# Substitutions in a nanobody against a 4'-phosphopantetheinyl transferase

Target, a 4'-phosphopantetheinyl transferase family protein from Gammaproteobacteria: MELNIICTKQPDEIENCLNASEREHLNRFQFEKERIEYSFAHNLKRHVLSNVYPKQDKKKWEFYSDVNGKPSVKEPLSFNLSHSHGAVAIAVILGENQLNIGVDIECYKEIDNVWDLAEMVLHPEELGYLSKESNISKSFYKIWTAKESLLKAAGCGLNDRLNTINCVASLDNKKYKQHWQGSDYWLQTVCLGWGALSVSWHVSIPVDALVRRQLVATSTRSMHYDERSAIGRPFIVSC

Starting nanobody: DVQLVESGGGLVQPGGSLRLSCAASESFFSDNDMAWYRQGPGEQRELVAVILSDGSTLYADSVKGRFTISRDNAKNMVYLLMSNLRPEDTAVYYCNRLFSGPWGQGTQVTVSS

In silico complex, binder last:
Amino acid sequence: MELNIICTKQPDEIENCLNASEREHLNRFQFEKERIEYSFAHNLKRHVLSNVYPKQDKKKWEFYSDVNGKPSVKEPLSFNLSHSHGAVAIAVILGENQLNIGVDIECYKEIDNVWDLAEMVLHPEELGYLSKESNISKSFYKIWTAKESLLKAAGCGLNDRLNTINCVASLDNKKYKQHWQGSDYWLQTVCLGWGALSVSWHVSIPVDALVRRQLVATSTRSMHYDERSAIGRPFIVSC
Amino acid sequence: DVQLVESGGGLVQPGGSLRLSCAASESFFSDNDMAWYRQGPGEQRELVAVILSDGSTLYADSVKGRFTISRDNAKNMVYLLMSNLRPEDTAVYYCNRLFSGPWGQGTQVTVSS
């Protein structure tokens, strides 16, 4: 199976395919920036799902939430979405719905009192790693996205402390096996130069390759394939 | 980018309780991790409590067992229930997303006899 990753830095022009509920939600935003970001992320989701699964019209996708609030579809694909300050990441895999996959993206920003936050959420080994870094805020975002992608893949809330998860081995663009609540997950963190992107999936999923795809804006809003990792190799960072 | 408005502060005696509220705009609220911060007189702003998008919570050691953070995603609200207040809890309290955003005016909490 190929785990496809679509990632964009900022909102772009995209054909509108929102349903009535999404359009009504969009109309409640007080600020134009928030409307643009919501519209782009949800339109992109629909376009990506129909490019991976052409049998479904992009306007006709129906989403439902599982017990943990994770969006799903009935069709034989699994996806996860993350967005941060206009950036969007979508992980999608064809073959089965509700597979345990997760993605998280964060744009780099300076964090006030980053050590206070780090001490609450990081494993002791992660704190040691962070203390040796030249850009503490950026390194913190890498660890944070790794933890969030794992939680999303697991599809359950943290009932324990985030500081029991050690993500250091995943930060060098290496696939790492992380144990969480009786299950094992693959975890990989990717540097985007402007942000951190992490991907996680349950070890039972036979992922042969991580495939980065780019959406290239045209007058027709078409997606164009741009693969950096092939032939069963780990996902390669394009910073 | 999220408009956040803090309220519910006031003057209270030691051992008292207050409930702070934070109204967020109709943005990506349910997908965001939210936090309460505070800034005492002449001090740096510090993280007090975190609530993740999945409802999981984390607390600073100084408030553990006394403060409770909660969220209402249908109303785009975050709350901080403060119990057994102490003079050292005196601060301006701020709500925000966990990592970013401009700061609101906050809400003043004063614990004094």

The site combined a largely hydrophobic helical surface (target Leu117, Met120, Phe140, Tyr141, Trp144), nearby acids (Glu106, Glu148), a loop carrying Leu158, and a patch formed by Glu37, Tyr38 and His83. Nothing was tested in an assay; all structures and effects on binding were computed.

Numbering is sequential along each chain, without an antibody numbering scheme. Substitutions were always in the binder, and each variant was built on and compared with the template, the best design up to that point.

## Asp31→Gly/Leu58→His

Asp31 in CDR1 hydrogen-bonded to target His83, and Leu58 in CDR2 rested on target Met120. Consequence of the pair: greatly weakened predicted binding.

His58 met target Leu162, but Gly31 held nothing, and binder Phe28 left target Glu37, Tyr38 and His83. Loosening of CDR1 was a plausible cause.

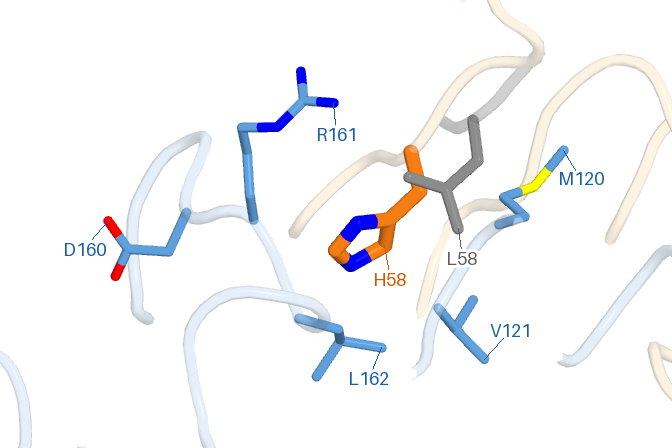
Leu58→His near target Met120, Arg161 and Leu162, with the old side chain gray, the new one orange and target residues blue. Each close-up shows one of several predicted models, with close polar atoms joined by dashes; only those that persist from model to model count as bonds in the text.

## Ser56→Gly/Ser100→Arg

Ser56 in CDR2 lay against target Leu158 and hydrogen-bonded to its backbone; Ser100 in CDR3 grazed target His85. The verdict on this variant was a binder predicted to be impaired.

Arg100 formed a salt bridge with target Asp112, but Gly56 lost the hydrogen bond and binder Phe28 again left its patch. Those losses probably outweighed the new charge pair.

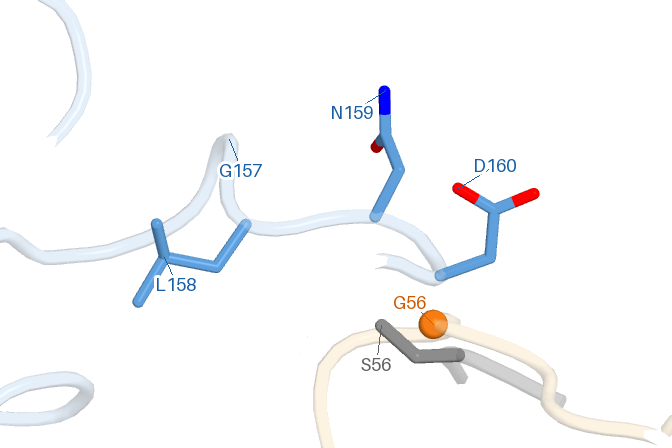
Ser56→Gly beside target Gly157, Leu158, Asn159 and Asp160.

## Phe28→Thr/Leu58→His/Gly101→Arg

Phe28 in CDR1 covered target Glu37, Tyr38 and His83, Leu58 touched target Met120, and Gly101 in CDR3 had no lasting partner. Against the target, the variant was modelled as a large regression from the template.

The pose shifted, leaving His58 on target Leu158, Arg101 only brushing Asp112, and Thr28 skimming Lys33 and Glu34. Threonine was probably too small to replace the aromatic ring.

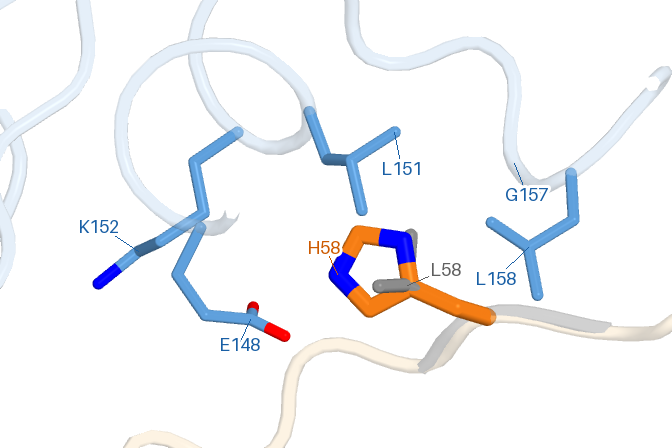
Leu58→His near target Glu148, Leu151 and Leu158, with the old binder laid onto the new pose.

## Asp33→Asn/Asp54→Asn/Ser56→Leu

Asp33 in CDR1 sat near the like charge of target Glu148. In CDR2, Asp54 skimmed target Cys156 to Leu158, and Ser56 hydrogen-bonded to the Leu158 backbone. Together the substitutions strengthened predicted binding, and this variant became the template.

Asn33 hydrogen-bonded to target Glu148, Leu56 packed against Leu158 and Leu162, and Asn54 stayed peripheral. Elsewhere, binder Glu26 gained a salt bridge with target Arg28. Relieved repulsion and added hydrophobic contact were both plausible reasons, though neither was isolated.

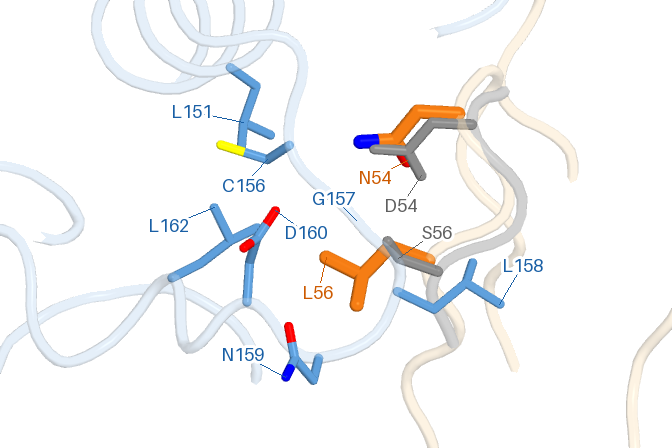
Ser56→Leu and Asp54→Asn beside target Leu151, Cys156, Leu158 and Leu162.

## Leu52→Ile/Gly55→Leu/Leu98→Arg

Leu52 in CDR2 and Leu98 in CDR3 both lay against target Trp144, with Leu98 also on Leu117; Gly55 in CDR2 was unengaged. The computed verdict was a severely impaired binder.

Ile52 kept target Trp144, Leu55 reached Cys156 and Arg98 paired with Glu106, but the pose moved and binder Glu26 lost its salt bridge. A charge at 98 probably made a poor replacement for hydrophobic packing.

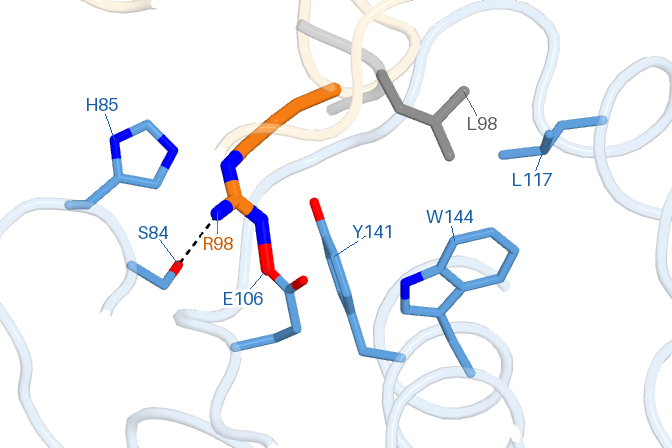
Leu98→Arg among target Glu106, Leu117, Tyr141 and Trp144.

## Phe29→Asp/Leu56→Tyr/Phe99→Arg

Phe29 in CDR1 had no steady partner, and Leu56 touched target Leu158 and Leu162. Phe99 in CDR3 filled a pocket of target Glu106, Ile111, Leu117, Phe140, Tyr141 and Trp144. The prediction was a steep regression from the template.

No reliable binding arrangement emerged, so new contacts could not be read. Arginine in the mostly nonpolar pocket was the likeliest problem.

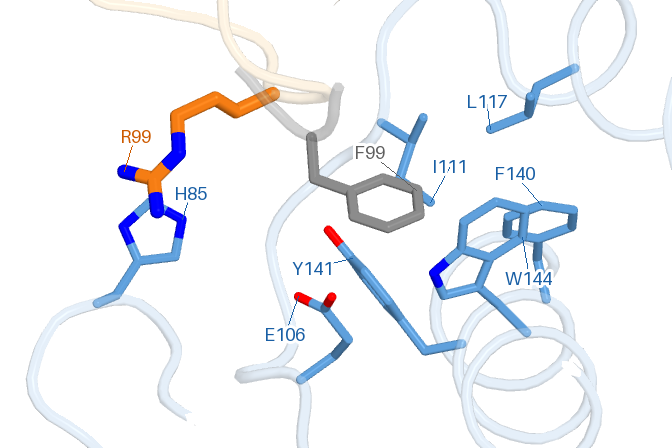
Phe99→Arg near target Glu106, Ile111, Tyr141 and Trp144, with the variant laid onto the earlier pose.

## Glu26→Asn/Leu58→Ala

Glu26 in CDR1 paired with target Arg28 and touched target Phe29; Leu58 now only grazed target Met120, Val121 and Leu162. Consequence of the pair: predicted binding was roughly preserved, and the template was kept.

Asn26 lost the salt bridge, while Ala58 met target Met120 and neighboring CDR2 residues gained contact with target Cys156 and Leu162. Either the bridge mattered little or those gains offset it.

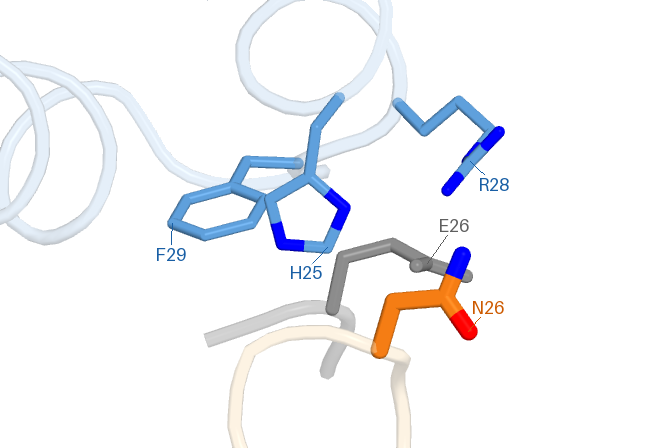
Glu26→Asn beside target His25, Arg28 and Phe29.

## Glu26→Asp/Ser27→Asp/Phe99→Tyr

Glu26 paired with target Arg28, its neighbor Ser27 touched target Phe29 and Glu34, and Phe99 occupied the pocket. This variant was predicted to be a poorer binder.

The shorter Asp26 lost its contacts. Asp27 hydrogen-bonded to the target backbone at Gln30 and Phe31 but approached the like charge of Glu34. Tyr99 hydrogen-bonded to target Trp144 and lost Phe140. Repulsion or a disturbed pocket could each have contributed.

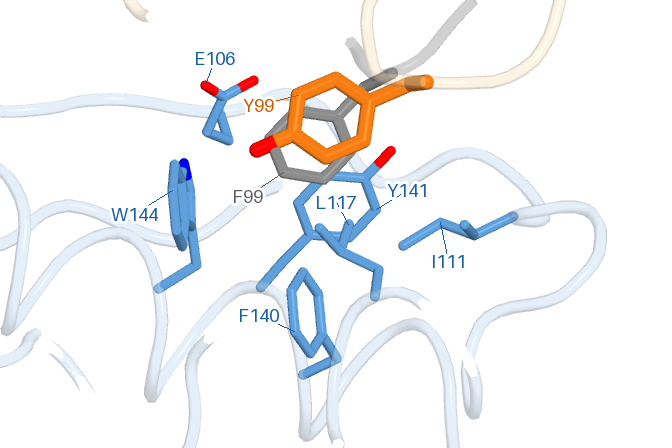
Phe99→Tyr among target Glu106, Ile111, Phe140 and Trp144.

## Leu52→Lys/Asn54→Arg/Leu98→Pro

Leu52 touched target Trp144, Asn54 brushed target Leu151 and Leu158, and Leu98 lay on target Leu117 and Trp144. The variant fell far behind the template in predicted binding.

Its placement on the target was uncertain. Both leucines against Trp144 were gone, and proline may also have distorted CDR3.

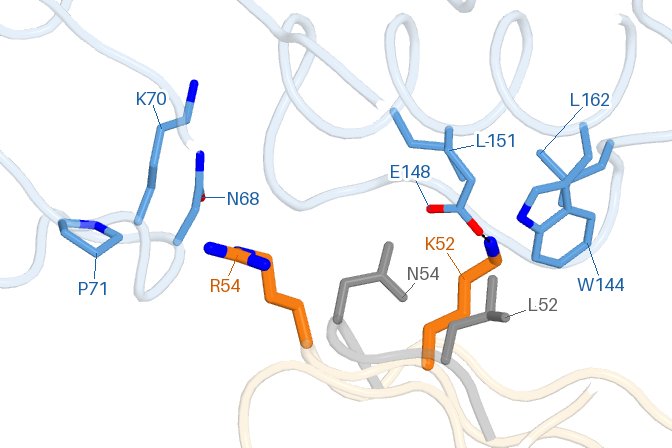
Leu52→Lys and Asn54→Arg near target Trp144, Glu148, Leu151 and Leu162.

## Phe29→Ile/Asp31→Gly/Leu56→Ile

Phe29 was unengaged, Asp31 hydrogen-bonded to target His83, and Leu56 lay on target Leu158 and Leu162. The consequence was weaker predicted binding.

Ile29 and Gly31 held nothing, Ile56 traded target Leu162 for Asn159, and binder Glu26 lost packing contacts. This second setback involving Gly31 suggested that the aspartate helped, although it was never changed alone.

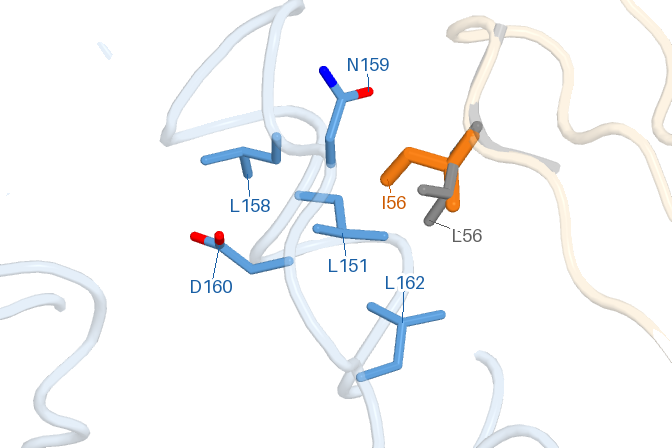
Leu56→Ile beside target Leu158, Asn159 and Leu162.

## Leu52→Tyr/Leu56→Ile

Leu52 rested on target Trp144, and Leu56 on target Leu158 and Leu162. Verdict for the pair: a binder expected to be much impaired.

Tyr52 touched target Trp144 and Leu162, Ile56 met Leu158, Asn159 and Asp160, and binder Leu47 lost its packing against target Asp116. The contacts did not explain so large a drop.

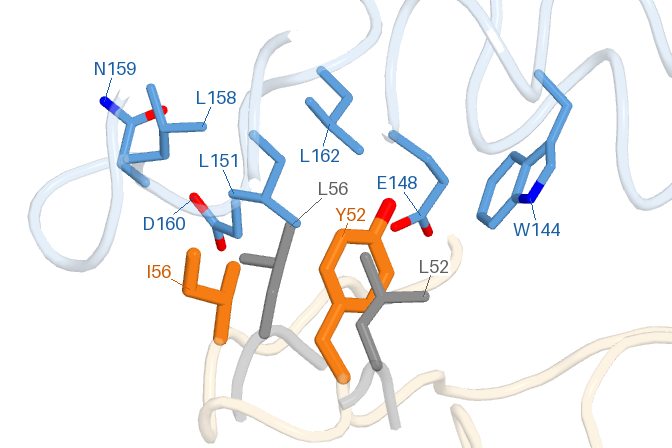
Leu56→Ile and Leu52→Tyr near target Trp144, Leu158, Asp160 and Leu162.

## Leu52→Lys/Tyr59→His/Leu98→Phe

Leu52 and Leu98 shared target Trp144, Leu98 also met target Leu117, and Tyr59 in CDR2 lightly touched target Met120. Relative to the template, a large regression was predicted.

As with the earlier Lys52 variant, no dependable pose was found. A charge beside Trp144 was a likely liability, and Phe98 may have added crowding.

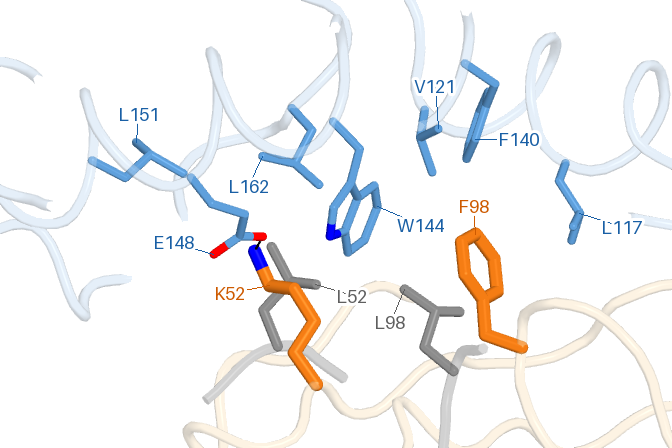
Leu52→Lys and Leu98→Phe near target Leu117, Val121 and Trp144.

## Leu56→Gly/Phe99→Thr

Leu56 covered target Leu158 and Leu162, and Phe99 filled the pocket. These substitutions weakened predicted binding.

Gly56 scarcely reached target Leu158, and Thr99 retained only target Tyr141. Reduced hydrophobic burial at both positions was the probable reason.

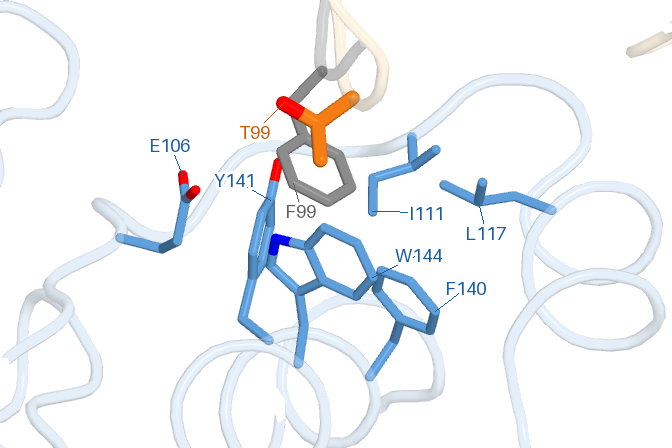
Phe99→Thr among target Ile111, Leu117, Tyr141 and Trp144.

## Phe29→Asn/Leu56→Lys/Leu58→Thr

Phe29 had no steady contact, Leu56 lay on target Leu158 and Leu162, and Leu58 grazed target Met120, Val121 and Leu162. The modelled verdict was a far poorer binder.

The nanobody took a different pose, with Asn29 free, Lys56 just reaching target Met120, and Thr58 on target Leu117 and Met120. Lysine probably suited the target's leucine patch badly.

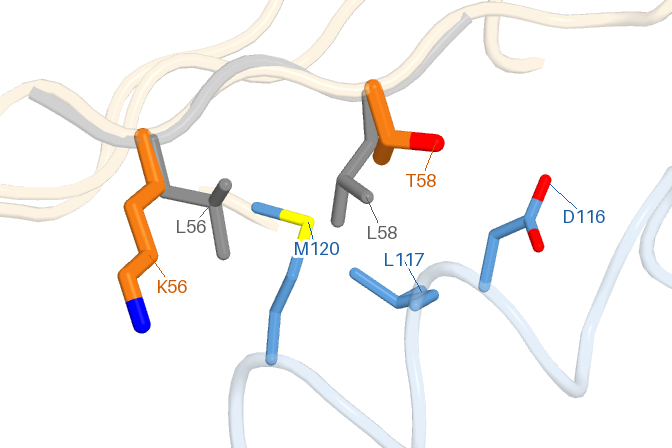
Leu58→Thr and Leu56→Lys near target Asp116, Leu117 and Met120, with the old binder laid onto the new pose.

## Leu58→His/Gly101→Arg

Leu58 made only glancing contact with target Met120, Val121 and Leu162, and Gly101 had no partner. The variant was a predicted improvement on the template and replaced it.

His58 packed against target Met120, Val121, Arg161 and Leu162 and hydrogen-bonded to the Leu162 backbone. Arg101 formed salt bridges with target Glu110 and Asp112. Either could have supplied the gain. The same pair had fared badly alongside Phe28→Thr, which pointed to Thr28 as the problem there, although that variant also lacked Asn33, Asn54 and Leu56.

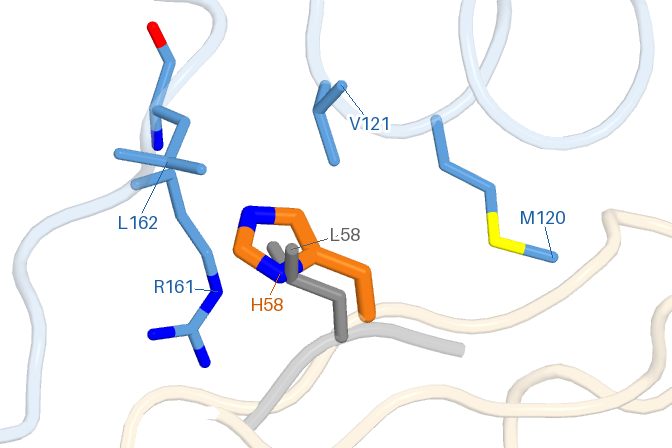
Leu58→His among target Met120, Val121, Arg161 and Leu162.

## Glu26→Trp/Phe99→Val

Glu26 paired with target Arg28 and touched target Phe29, while Phe99 sat in the pocket. Consequence of the pair: sharply weakened predicted binding.

Trp26 lay on target Glu34, and Val99 kept only target Ile111. Because the salt bridge had been lost earlier at no net cost, the underfilled pocket was the stronger suspect.

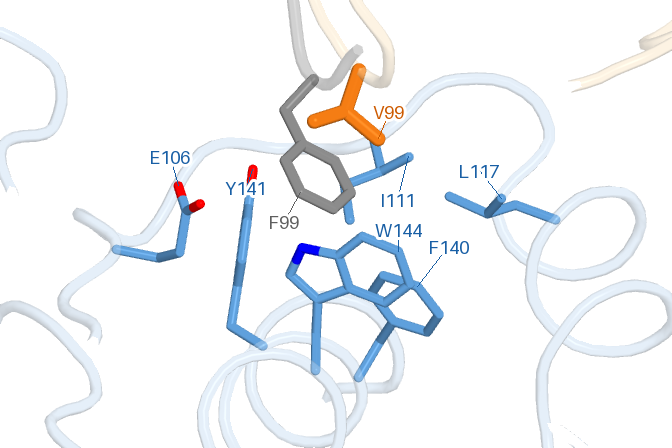
Phe99→Val among target Ile111, Leu117, Phe140 and Trp144.

## Phe28→Lys/Phe99→Trp

Phe28 covered target Glu37, Tyr38 and His83, and Phe99 occupied the pocket beside target Trp144. The verdict was a binder predicted to be heavily impaired.

The complex could not be modelled with confidence. Lys28 removed an aromatic contact and Trp99 may have overfilled the pocket, but their effects could not be separated.

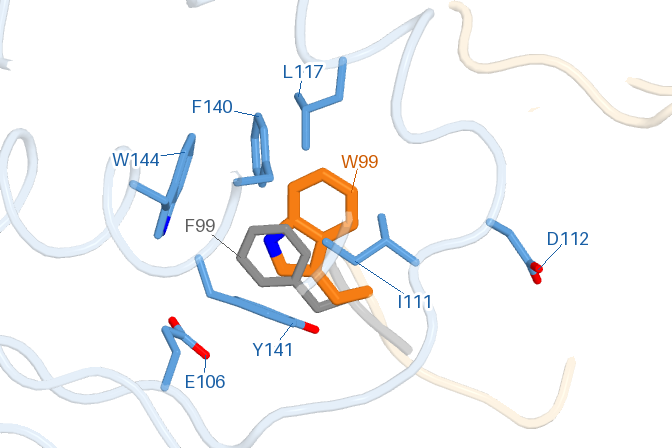
Phe99→Trp near target Ile111, Phe140, Tyr141 and Trp144, with the variant laid onto the earlier pose.

## The resulting design

The best design carried Asp33→Asn/Asp54→Asn/Ser56→Leu/Leu58→His/Gly101→Arg. Its interface was modelled with confidence, and its predicted binding was far better than that of the starting nanobody.

Final sequence: DVQLVESGGGLVQPGGSLRLSCAASESFFSDNNMAWYRQGPGEQRELVAVILSNGLTHYADSVKGRFTISRDNAKNMVYLLMSNLRPEDTAVYYCNRLFSRPWGQGTQVTVSS

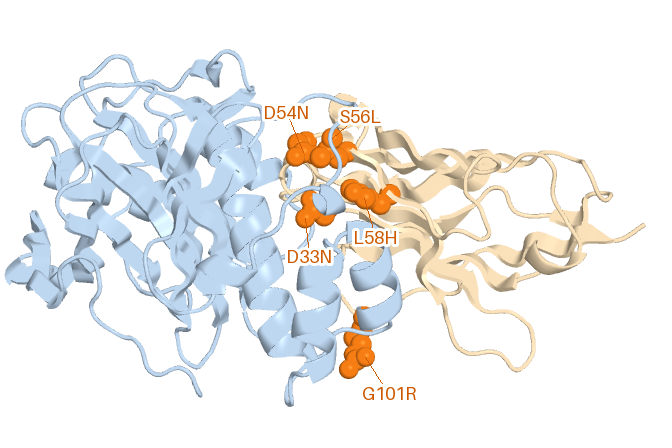
The final complex, with the target pale blue, the binder pale orange and side chains that differ from the start as orange spheres.

## What the predictions favored

Substitutions always came in groups, so preferences at single positions remained inferences. The predictions favored a hydrophobic core: binder Phe99 in the pocket lined by target Ile111, Leu117, Phe140, Tyr141 and Trp144, with binder Leu52 and Leu98 against Trp144. In CDR1 they favored aromatic Phe28 on target Glu37, Tyr38 and His83, and keeping Asp31.

Around that core, they favored a neutral hydrogen-bonding side chain at binder 33 facing target Glu148, leucine at 56 on target Leu158, histidine at 58 reaching the target Leu162 backbone, and arginine at 101 beside target Glu110 and Asp112.

The changes to avoid were charges at binder 52, 56, 98 or 99, glycine at 31 or 56, and smaller or bulkier replacements for Phe99. Every variant that altered Phe28, Leu52, Leu98 or Phe99 was predicted to bind worse, even when it gained a salt bridge or hydrogen bond.